# Nanobody edits at a surface of a YecA family protein

A loop tryptophan, with a second tryptophan three residues along, marks the site examined here on a YecA family protein from Pseudomonadota. The binder is a 124-residue nanobody (VHH). All structures and outcomes are computed, with the effect of each edit inferred from a predicted complex rather than measured.

Target sequence: MNKGVLAQATVRASEALDAVYRAFEMPAPSRIEGCPCCIDTRGTDVLLATPLREISGMALWRYVSGAFLTVGDEQDFRYLLPRILDVSVSDPANANNPEIVLGKLSLAGWDSWPPHEKAVIEMFVGAWFELALASDLAEADEGWIGWDAESVLCGAARAGVQLDRWLLRLAAPDAAPVLANIRDRFPRKPSGFWEDVPCAFHAVRVFLDQGRA

Starting nanobody: DVQLVESGGGLVQPGGSLRLSCAYSGSTFGLRHFDWYRQAPGKERELVAGIRSYSTYYADSTNYADSVKGRFTISRDSAKNTVYLQMNSLKPEDTAVYYCNAEKFSLEGITDYWGQGTQVTVSS

Here is the predicted structure of the unmutated complex.
């Protein structure tokens, strides 16, 4: 049962990702600007010389880690975004983890982007959460404790996505093993990536505590 | 497109130790699940230990077969693209060919990769 759910969630995430690629299809920028002392070490020439769908996670990390700090602007971020999401959903254990990648959406000011682009990203992040939950559930069936759903939940909070539907999804009986794992591990106070989103952290904390009362 | 190469096998006396390495290379993106299997002559291949990797902010998750718990430790060094199996307090029953297995997750499905195996022989 959970393997079939995982397969369906994988297809839906793939379809949502393809929609992101289509919505953000644009010519590669001619260059990526940044701090002169840092720009060459970020490997930006490789990003522009490589076909978008072929850019490696390692090459992207050099850009993503410095994006909106020492390298890049909104336009090059929008160009790279479909591939950044692609590598993050496909290998969340690499340095392009959901918390960082989705946090960059907020730094990019994506709330002001055209409604179609926002809608496509929101659909993808929702499909990503369902995939992460399905993956953790399939792993729980085999005796593993996974972290994918909690990671995407934090990333979504950092992007400014409303969590209500996702918390409701976690409250469903079929999600019980994953909810129990999150409840056991979730910090009492904002820490790490949650420090930037204390209101979302509080909402999650309240949700988790209600189930224990 | 993914290659797994095991090393570190050999002949060892009961009570001894060996460390197996599984070096992975090629298109390594999406490799999150690594397992060590073993197969003794005339027996089915069996899971020995597994490791699952998540975000860099969460510890790897590990599981072991009951027959090796407390004696074997699986670990991963992502900087070296290598998974290890530390085998302590070896017994004759541990004699087998040990195989590294990786599962590559992608939005197109899950693909299994296997190494060629390394022989471990425990005898007095």
């Amino acid at each position: 049962m959970n393997k079939g759910v995982l397969a369906q969630a994988t297809v839906r995430a793939s379809e949502a990702l393809d929609a992101v690629y289509r919505a953000f299809e644009m010519p590669a920028p001619s260059r990526i600007e940044g701090c002169p002392c840092c720009i060459d070490t970020r490997g930006t020439d490789v990003l522009l010389a490589t076909p978008l769908r072929e850019i490696s996670g390692m090459a992207l990390w050099r850009y993503v880690s410095g994006a909106f700090l020492t390298v890049g602007d909104e336009q090059d971020f929008r160009y790279l975004l479909p591939r950044i999401l692609d590598v993050s959903v496909s290998d969340p254990a690499n340095a392009n983890n959901p918390e960082i990648v989705l946090g960059k959406l907020s730094l990019a000011g994506w709330d002001s982007w055209p409604p179609h682009e926002k809608a496509v990203i929101e659909m993808f992040v929702g499909a990503w959460f369902e995939l992460a939950l399905a993956s953790d559930l399939a792993e729980a069936d085999e005796g593993w404790i996974g972290w994918d759903a909690e990671s995407v939940l934090c990333g979504a909070a950092r992007a400014g996505v409303q969590l209500d539907r996702w918390l409701l999804r976690l409250a469903a009986p079929d999600a019980a093993p994953v909810l129990a794992n999150i409840r056991d591990r979730f910090p009492r106070k904002p820490s790490g990536f949650w420090e930037d989103v204390p209101c979302a952290f509080h909402a999650v904390r309240v949700f988790l505590d209600q189930g224990r009362a | 497109d993914v290659q797994l190469v095991e090393s570190g096998g050999g002949l060892v006396q009961p009570g001894g130790s060996l460390r197996l390495s599984c070096a992975y290379s090629g298109s390594t993106f999406g490799l999150r699940h690594f397992d060590w299997y073993r197969q003794a002559p005339g027996k089915e291949r069996e899971l020995v230990a597994g490791i699952r990797s998540y975000s860099t902010y969460y510890a790897d998750s590990t599981n072991y077969a009951d027959s090796v718990k407390g004696r074997f430790t699986i670990s991963r060094d992502s900087a070296k693209n290598t998974v290890y199996l530390q085998m302590n307090s070896l017994k004759p029953e541990d004699t087998a060919v040990y195989y590294c297995n990786a599962e590559k997750f992608s939005l197109e499905g899950i693909t299994d990769y296997w190494g060629q195996g390394t022989q471990v022989t425990v005898s007095s």

Numbering runs sequentially along each chain rather than following an antibody scheme. The target's two tryptophans are Trp144 and Trp147. In the starting model, the nanobody's CDR2 lies against their loop, CDR1 meets target Asp91, Pro92, Glu139 and Asp148, and CDR3 reaches target Thr10, Ser14 and Val89. Every edit is in the nanobody, and each mutant is compared with the parent sequence, the best design up to that point.

(1) The first mutant is p.Arg52Val/p.Tyr54Gly, in CDR2. Arg52 packs on target Trp144, while Tyr54 hydrogen-bonds to target Glu139 and rests against Ile145, Gly146 and Trp147. The mutant ranks far worse and yields no reliable pose. Shrinking both side chains probably strips much of the cover from the tryptophan loop, although their shares of the loss cannot be separated.

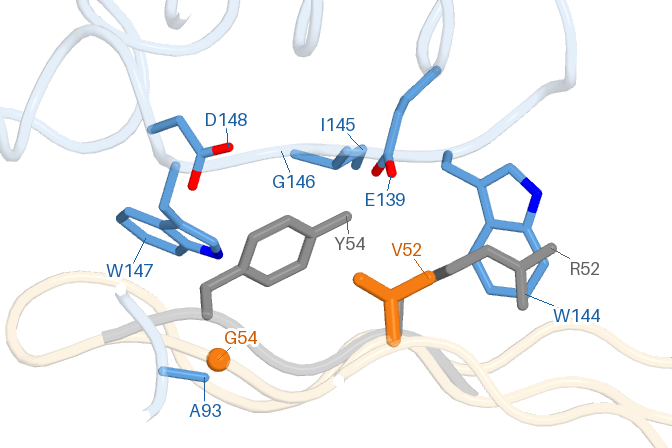
The p.Arg52Val/p.Tyr54Gly mutant laid onto the parent's pose near target Glu139, Trp144 and Trp147, with old side chains gray, new ones orange and target residues blue. Dashes in these pictures mark polar contacts in a single prediction; a bond that most other predictions lack is treated as absent in the text.

(2) The edit p.Phe29Pro replaces a CDR1 ring that packs on target Val87, Ser90, Asp91 and Asn94. This mutant ranks better and becomes the parent sequence. Pro29 touches only Asp91, so added contact does not explain the gain. Proline restricts the backbone and may steady the loop beside Gly30, whose backbone hydrogen-bonds to target Asp91.

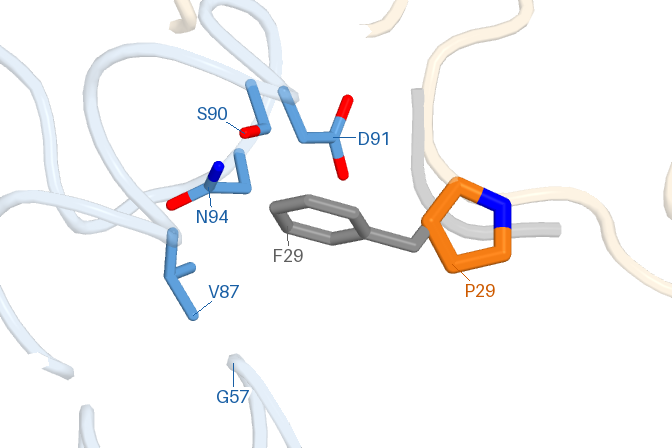
The p.Phe29Pro edit beside target Val87, Ser90, Asp91 and Asn94.

(3) In p.Asp35Leu/p.Arg52Tyr, both original residues face target Trp144: Asp35 of CDR1 grazes it and Arg52 packs on it. The result ranks far worse, with no dependable placement of the nanobody. A tyrosine ring may fit poorly where a long, flexible cation lay against the indole, but the leucine could also be responsible.

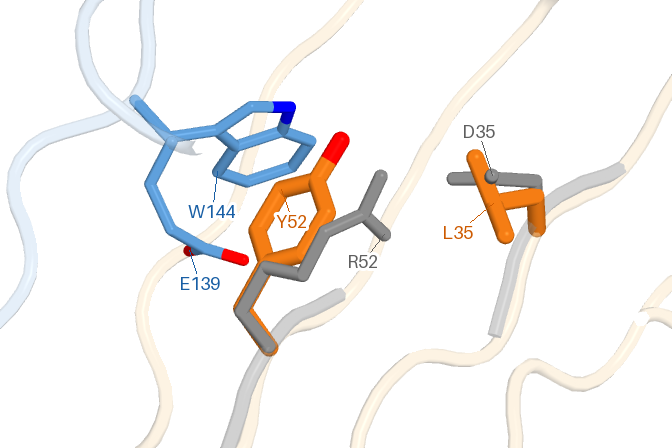
The p.Asp35Leu/p.Arg52Tyr mutant laid onto the parent's pose near target Glu139 and Trp144.

(4) The mutant p.Tyr54Arg/p.Leu107Ser alters two separate patches. Tyr54 contacts target Glu139, Gly146 and Trp147, and Leu107 of CDR3 packs on target Ser14 and Val89. It ranks far worse, and the complex cannot be modelled with confidence. Trading a ring and a nonpolar side chain for polar groups may disturb packing at both places.

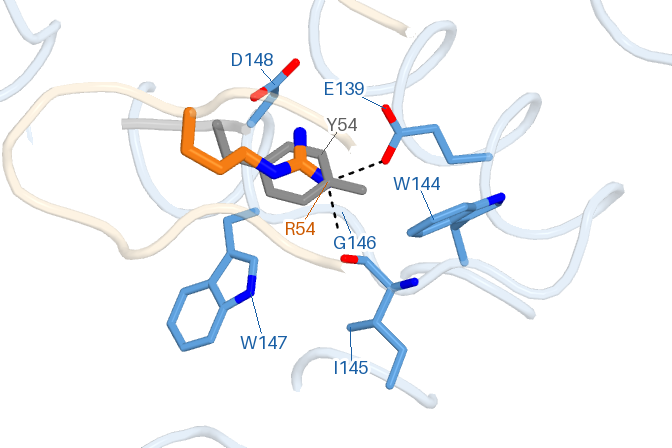
The p.Tyr54Arg edit near target Glu139, Trp144, Trp147 and Asp148.

(5) The edits p.Ala59Ile/p.Gly109Ile enlarge two peripheral residues. Ala59 of CDR2 only brushes target Trp147, as Gly109 of CDR3 does target Thr10. Relative to the parent sequence, the pair ranks far worse. Ile59 packs on Trp147 and Ile109 makes no consistent target contact, which does not account for the drop. One possibility is that CDR3 needs the backbone freedom of glycine.

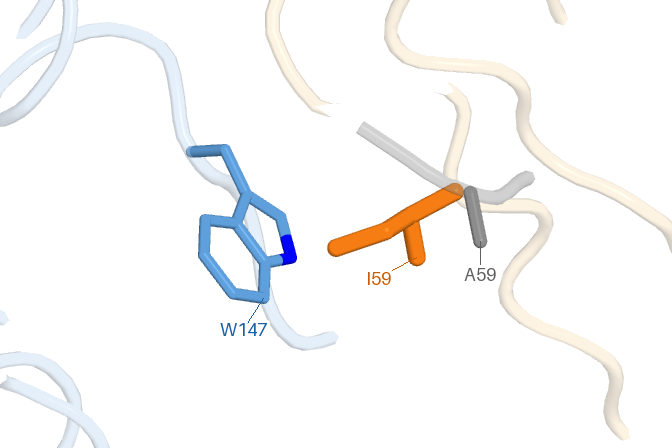
The p.Ala59Ile edit beside target Trp147.

(6) Next is p.Gly50Arg/p.Ser106Arg/p.Leu107Ile. Gly50 of CDR2 lightly touches target Trp144, Ser106 of CDR3 lightly touches target Thr10, and Leu107 sits on target Ser14 and Val89. The combination ranks far worse and gives no trustworthy pose. Two arginines in place of very small residues could crowd the interface, though the isoleucine may matter as much.

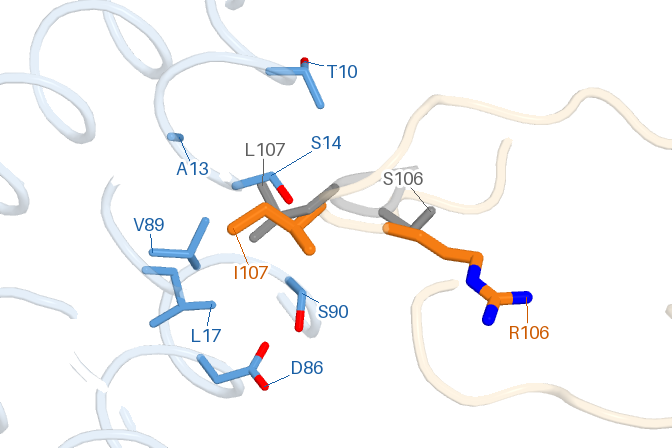
The p.Ser106Arg and p.Leu107Ile edits near target Thr10, Ser14, Leu17 and Val89.

(7) The mutant p.Pro29Phe/p.His33Phe/p.Thr56Leu changes two CDR1 positions and one in CDR2. Pro29 packs on target Asp91, His33 hydrogen-bonds to target Glu139, and Thr56 skims target Ala93, Asn94 and Ala95. It ranks worse. Phe29 regains target Val87 and Ser90, Phe33 packs on Glu139 without a hydrogen bond, and Leu56 remains marginal. Undoing the proline probably contributes, given mutant 2, and a nonpolar ring is a poor partner for a carboxylate.

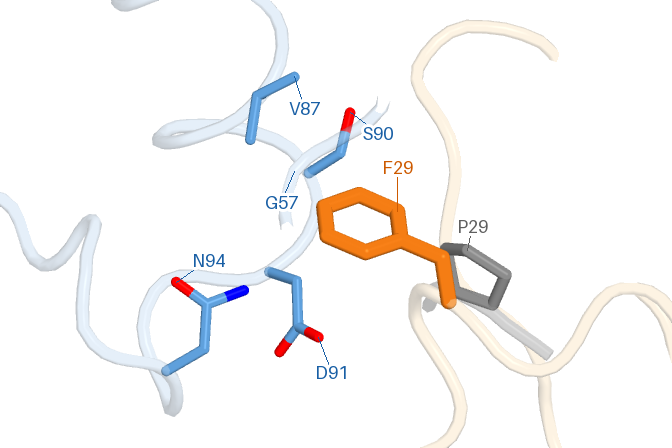
The p.Pro29Phe edit near target Val87, Ser90, Asp91 and Asn94.

(8) In p.Tyr54His/p.Leu107Gly/p.Gly109Thr, Tyr54 starts against target Glu139, Gly146 and Trp147, Leu107 against target Ser14 and Val89, and Gly109 just within reach of target Thr10. This mutant ranks far worse, and its pose is uncertain. Removing the leucine side chain is a plausible cause, but the three edits are not resolved individually.

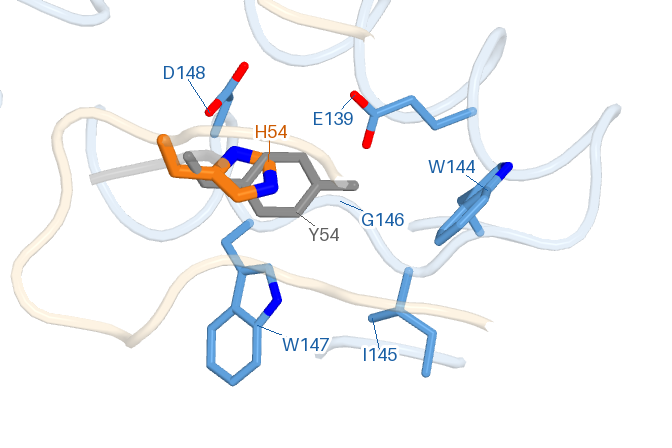
The p.Tyr54His edit near target Glu139, Gly146, Trp147 and Asp148.

(9) The single edit p.Leu107Ile swaps the residue on target Ser14 and Val89 for its isomer. It ranks far worse. Ile107 keeps Ser14 but trades Val89 for target Thr10, and nanobody Ile110 now packs on target Lys3. Isoleucine branches closer to the backbone, which may shift CDR3 away from Val89. The position appears to depend on shape as well as hydrophobicity, and this edit alone could account for mutant 6.

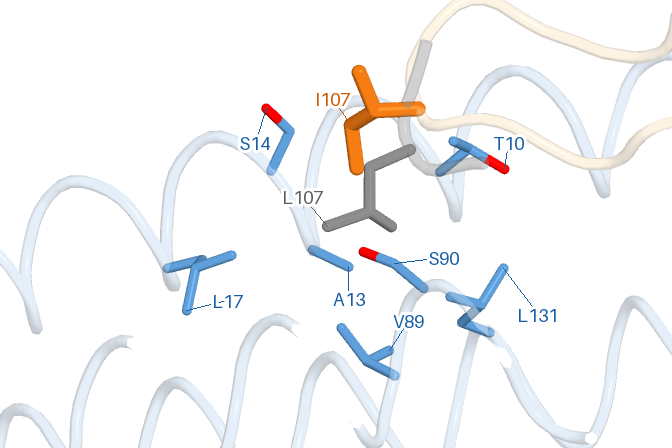
The p.Leu107Ile edit among target Thr10, Ala13, Ser14, Leu17 and Val89.

(10) The edit p.Arg32Met concerns a CDR1 residue that packs on target Pro92 and forms a salt bridge with target Asp148. The mutant ranks far worse than the parent sequence. Met32 packs on target Pro92 and Ala93, and nanobody Phe105 gains target Val89, but the salt bridge disappears, as does the hydrogen bond from nanobody His33 to target Glu139. Methionine offers a long chain without a charge, so the charge is probably what this acidic region needs.

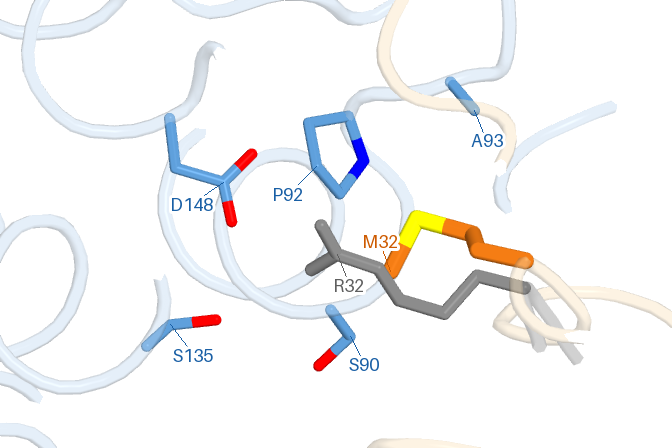
The p.Arg32Met edit near target Pro92, Ala93 and Asp148.

(11) With p.Tyr54Met, the only change is to the tyrosine that hydrogen-bonds to target Glu139 and packs on Gly146 and Trp147. It ranks worse. Met54 retains those two packing partners but not the hydrogen bond. Elsewhere in the nanobody, Tyr58 gains target Arg185 and framework Ser61 loses target Trp144. A flexible thioether may fit this loop less well because it brings neither a flat ring nor a good hydrogen-bonding group.

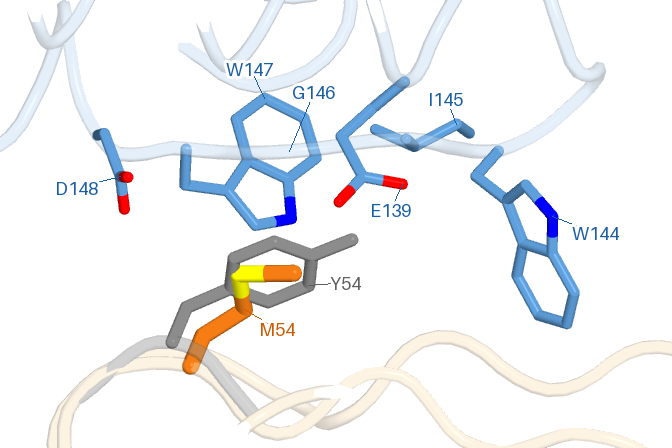
The p.Tyr54Met edit beside target Glu139, Gly146 and Trp147.

(12) The edit p.Tyr54Gln replaces the same tyrosine, with its contacts to target Glu139, Gly146 and Trp147. The mutant ranks about level with the parent sequence, which is retained. Gln54 packs on target Trp147 and hydrogen-bonds to the backbone of Ile145 and Trp147, while nanobody Tyr58 and Ser61 change as in mutant 11. The amide's backbone bonds probably compensate for what tyrosine supplied, suggesting that the bond to Glu139 is replaceable.

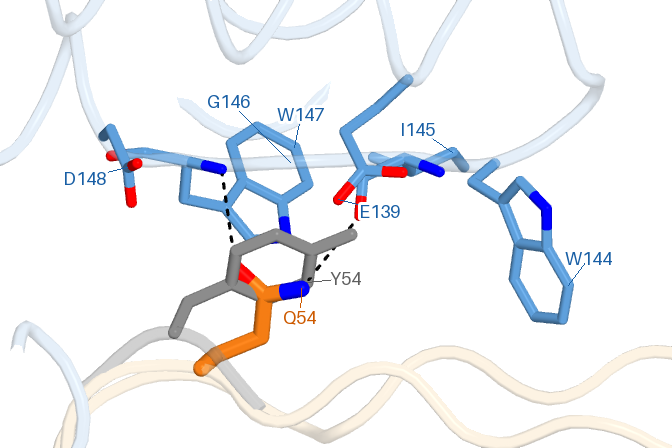
The p.Tyr54Gln edit beside target Glu139, Ile145, Gly146 and Trp147.

(13) The mutant p.Ile51Tyr/p.Arg52Tyr/p.Ser55Gln is confined to CDR2. Ile51 grazes target Trp144, Arg52 packs on it, and Ser55 sits at the edge of target Pro92, Ala93 and Asn97. It ranks far worse, with no convincing pose. Adjacent tyrosines may distort the loop. Each mutant lacking Arg52 has lost its pose, but each also carries other edits.

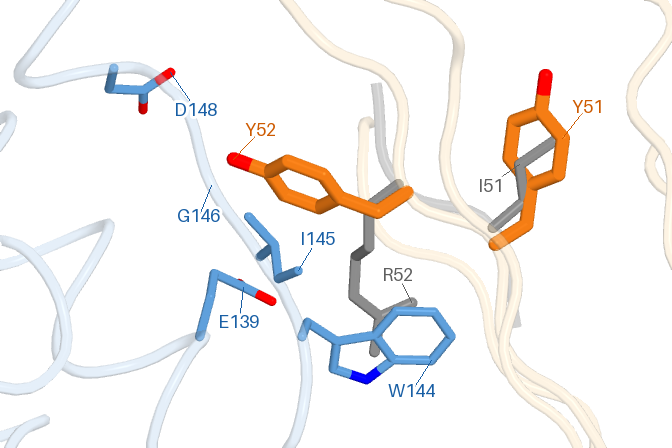
The p.Ile51Tyr and p.Arg52Tyr edits near target Glu139, Trp144 and Asp148.

(14) In p.Tyr58Phe/p.Phe105Arg, Tyr58 of CDR2 hydrogen-bonds to target Glu99 and packs on Trp147 and Ser151, whereas Phe105 of CDR3 scarcely reaches target Ser90. The pair ranks better, and both edits are carried forward. Phe58 keeps Trp147. Arg105 forms a salt bridge with target Glu139, hydrogen-bonds to Ser135 and packs on Leu6, though it lies near the like charge of Lys3. Nanobody Arg32, Glu103 and Ile110 also gain contacts, with target Ala93, Lys3 and Leu6 respectively. Turning a little-used ring into a partner for Glu139 is a likely benefit, but neither edit is tested alone.

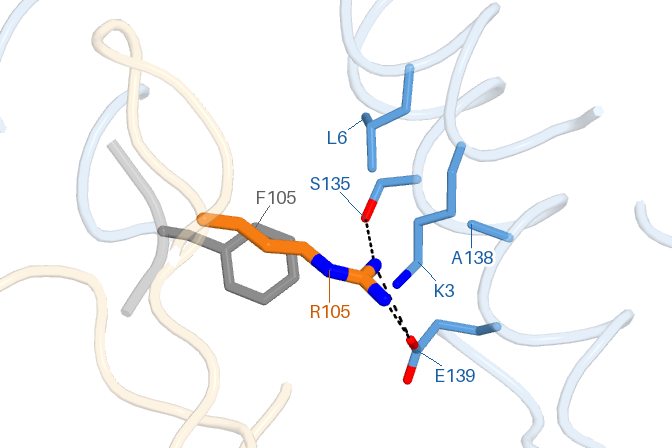
The p.Phe105Arg edit near target Lys3, Leu6, Ser135 and Glu139.

(15) The edits p.Tyr54Phe/p.Thr56Ala/p.Tyr57Asp all fall in CDR2. Tyr54 contacts target Glu139 and Ile145 through Trp147, Thr56 packs on target Asn94, and Tyr57 packs on target Asn97, Ile100 and Phe193. This mutant ranks better and replaces the parent sequence. Phe54 lies on target Gly146, Trp147 and Asp148, and Ala56 just brushes target Asn97. Asp57 keeps Phe193 and engages target Arg185 through a salt bridge and a backbone hydrogen bond, despite the nearby negative charge of target Glu99.

Elsewhere, nanobody Ser55 hydrogen-bonds to target Glu99, and Phe58 gains target Glu150 and Ser151. Nanobody Ser61 leaves target Trp144, and Glu103 and Arg105 no longer meet target Lys3. The new charge pair may outweigh the lost contacts, although the gain belongs to the three edits together.

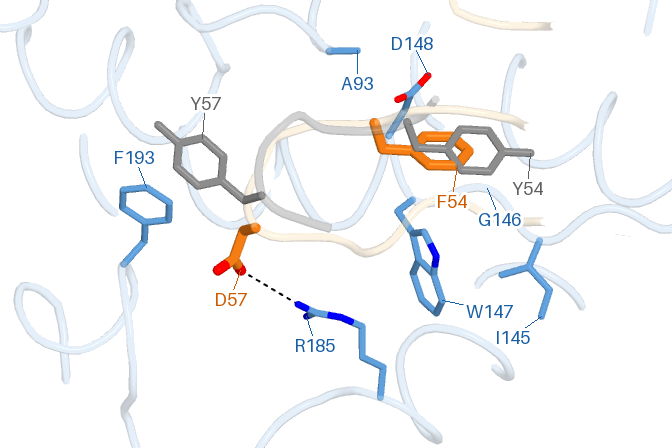
The p.Tyr54Phe and p.Tyr57Asp edits near target Trp147, Asp148, Arg185 and Phe193.

(16) The edit p.Ser53Ile enlarges a CDR2 residue in faint contact with target Ala93. The ranking is essentially unchanged, and the parent sequence stays. Ile53 packs on Ala93, and nanobody Asp57 is no longer close to target Glu99. Both changes look favorable, so the contacts do not explain the flat result.

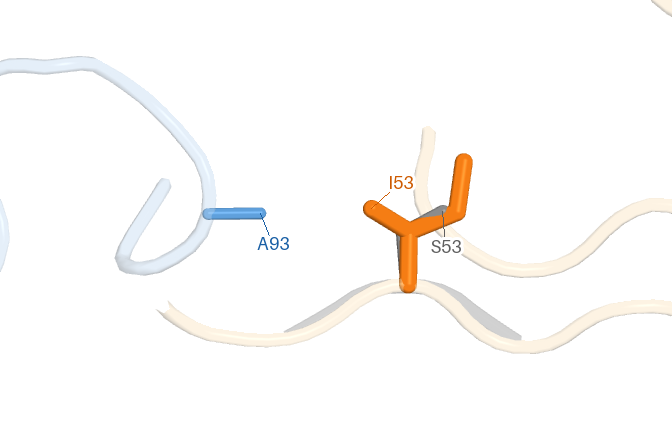
The p.Ser53Ile edit beside target Ala93.

(17) In p.Gly50Asn/p.Ile51Lys/p.Asp57Tyr, Gly50 and Ile51 have only glancing contact with target Trp144, while Asp57 pairs with target Arg185, packs on Phe193 and lies near Glu99. The mutant ranks far worse and has no reliable pose. The salt bridge is necessarily removed, but earlier parents tolerate Tyr57, so disruption at the base of CDR2 may be the larger cause.

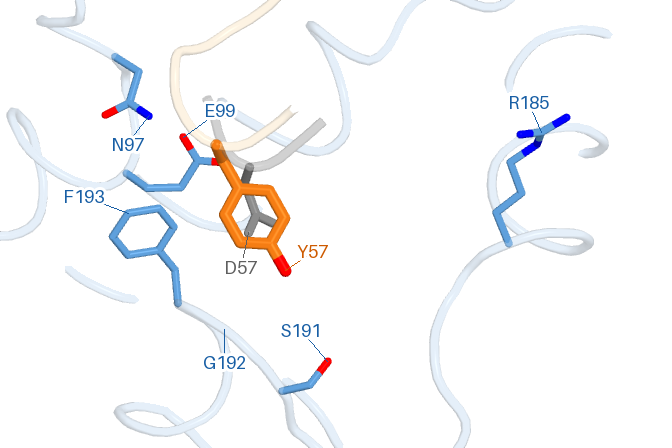
The p.Asp57Tyr edit near target Asn97, Glu99, Arg185 and Phe193.

The best design overall is mutant 15, carrying p.Phe29Pro/p.Tyr54Phe/p.Thr56Ala/p.Tyr57Asp/p.Tyr58Phe/p.Phe105Arg. It ranks far better than the starting nanobody, and its interface is predicted with confidence.

Final nanobody: DVQLVESGGGLVQPGGSLRLSCAYSGSTPGLRHFDWYRQAPGKERELVAGIRSFSADFADSTNYADSVKGRFTISRDSAKNTVYLQMNSLKPEDTAVYYCNAEKRSLEGITDYWGQGTQVTVSS

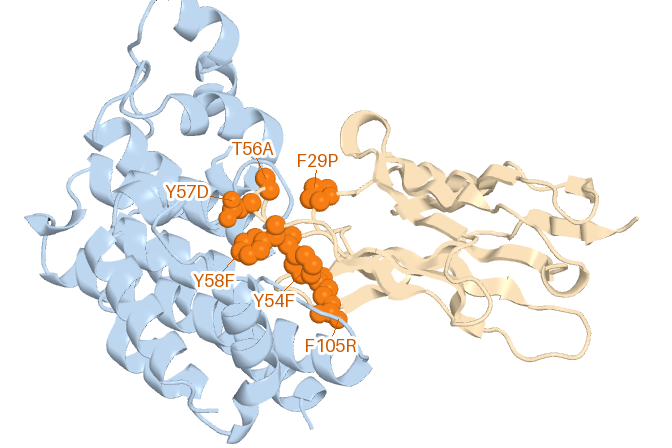
The whole final complex, with the target pale blue, the nanobody pale orange and side chains that differ from the start as orange spheres.

The predictions favor a binder that pairs with the target's charges and covers its tryptophan loop. Single edits give the clearest support to nanobody Arg32 opposite target Asp148, Leu107 on target Ser14 and Val89, and Pro29 beside target Asp91. In the final model, target Glu139 takes salt bridges from nanobody Arg52 and Arg105 and a hydrogen bond from His33, while target Arg185 pairs with nanobody Asp57. Support for these pairings comes only from the structure and from combined edits.

At the tryptophan loop, the models favor nanobody Arg52 against target Trp144 and aromatic rings at nanobody positions 54 and 58 against target Trp147. Glutamine matches tyrosine at position 54, apparently by bonding to the target backbone. Framework Ser61 and Asn63 also hydrogen-bond to that backbone, at target Ile145 and Gly143.

The predictions argue against neutralizing nanobody Arg32, placing methionine at position 54, or replacing Leu107 even with isoleucine. Less certainly, they disfavor replacing Arg52 or His33 and enlarging Gly50, Ile51 or Gly109. Extra nonpolar contact alone, as at nanobody position 53, brings no predicted gain.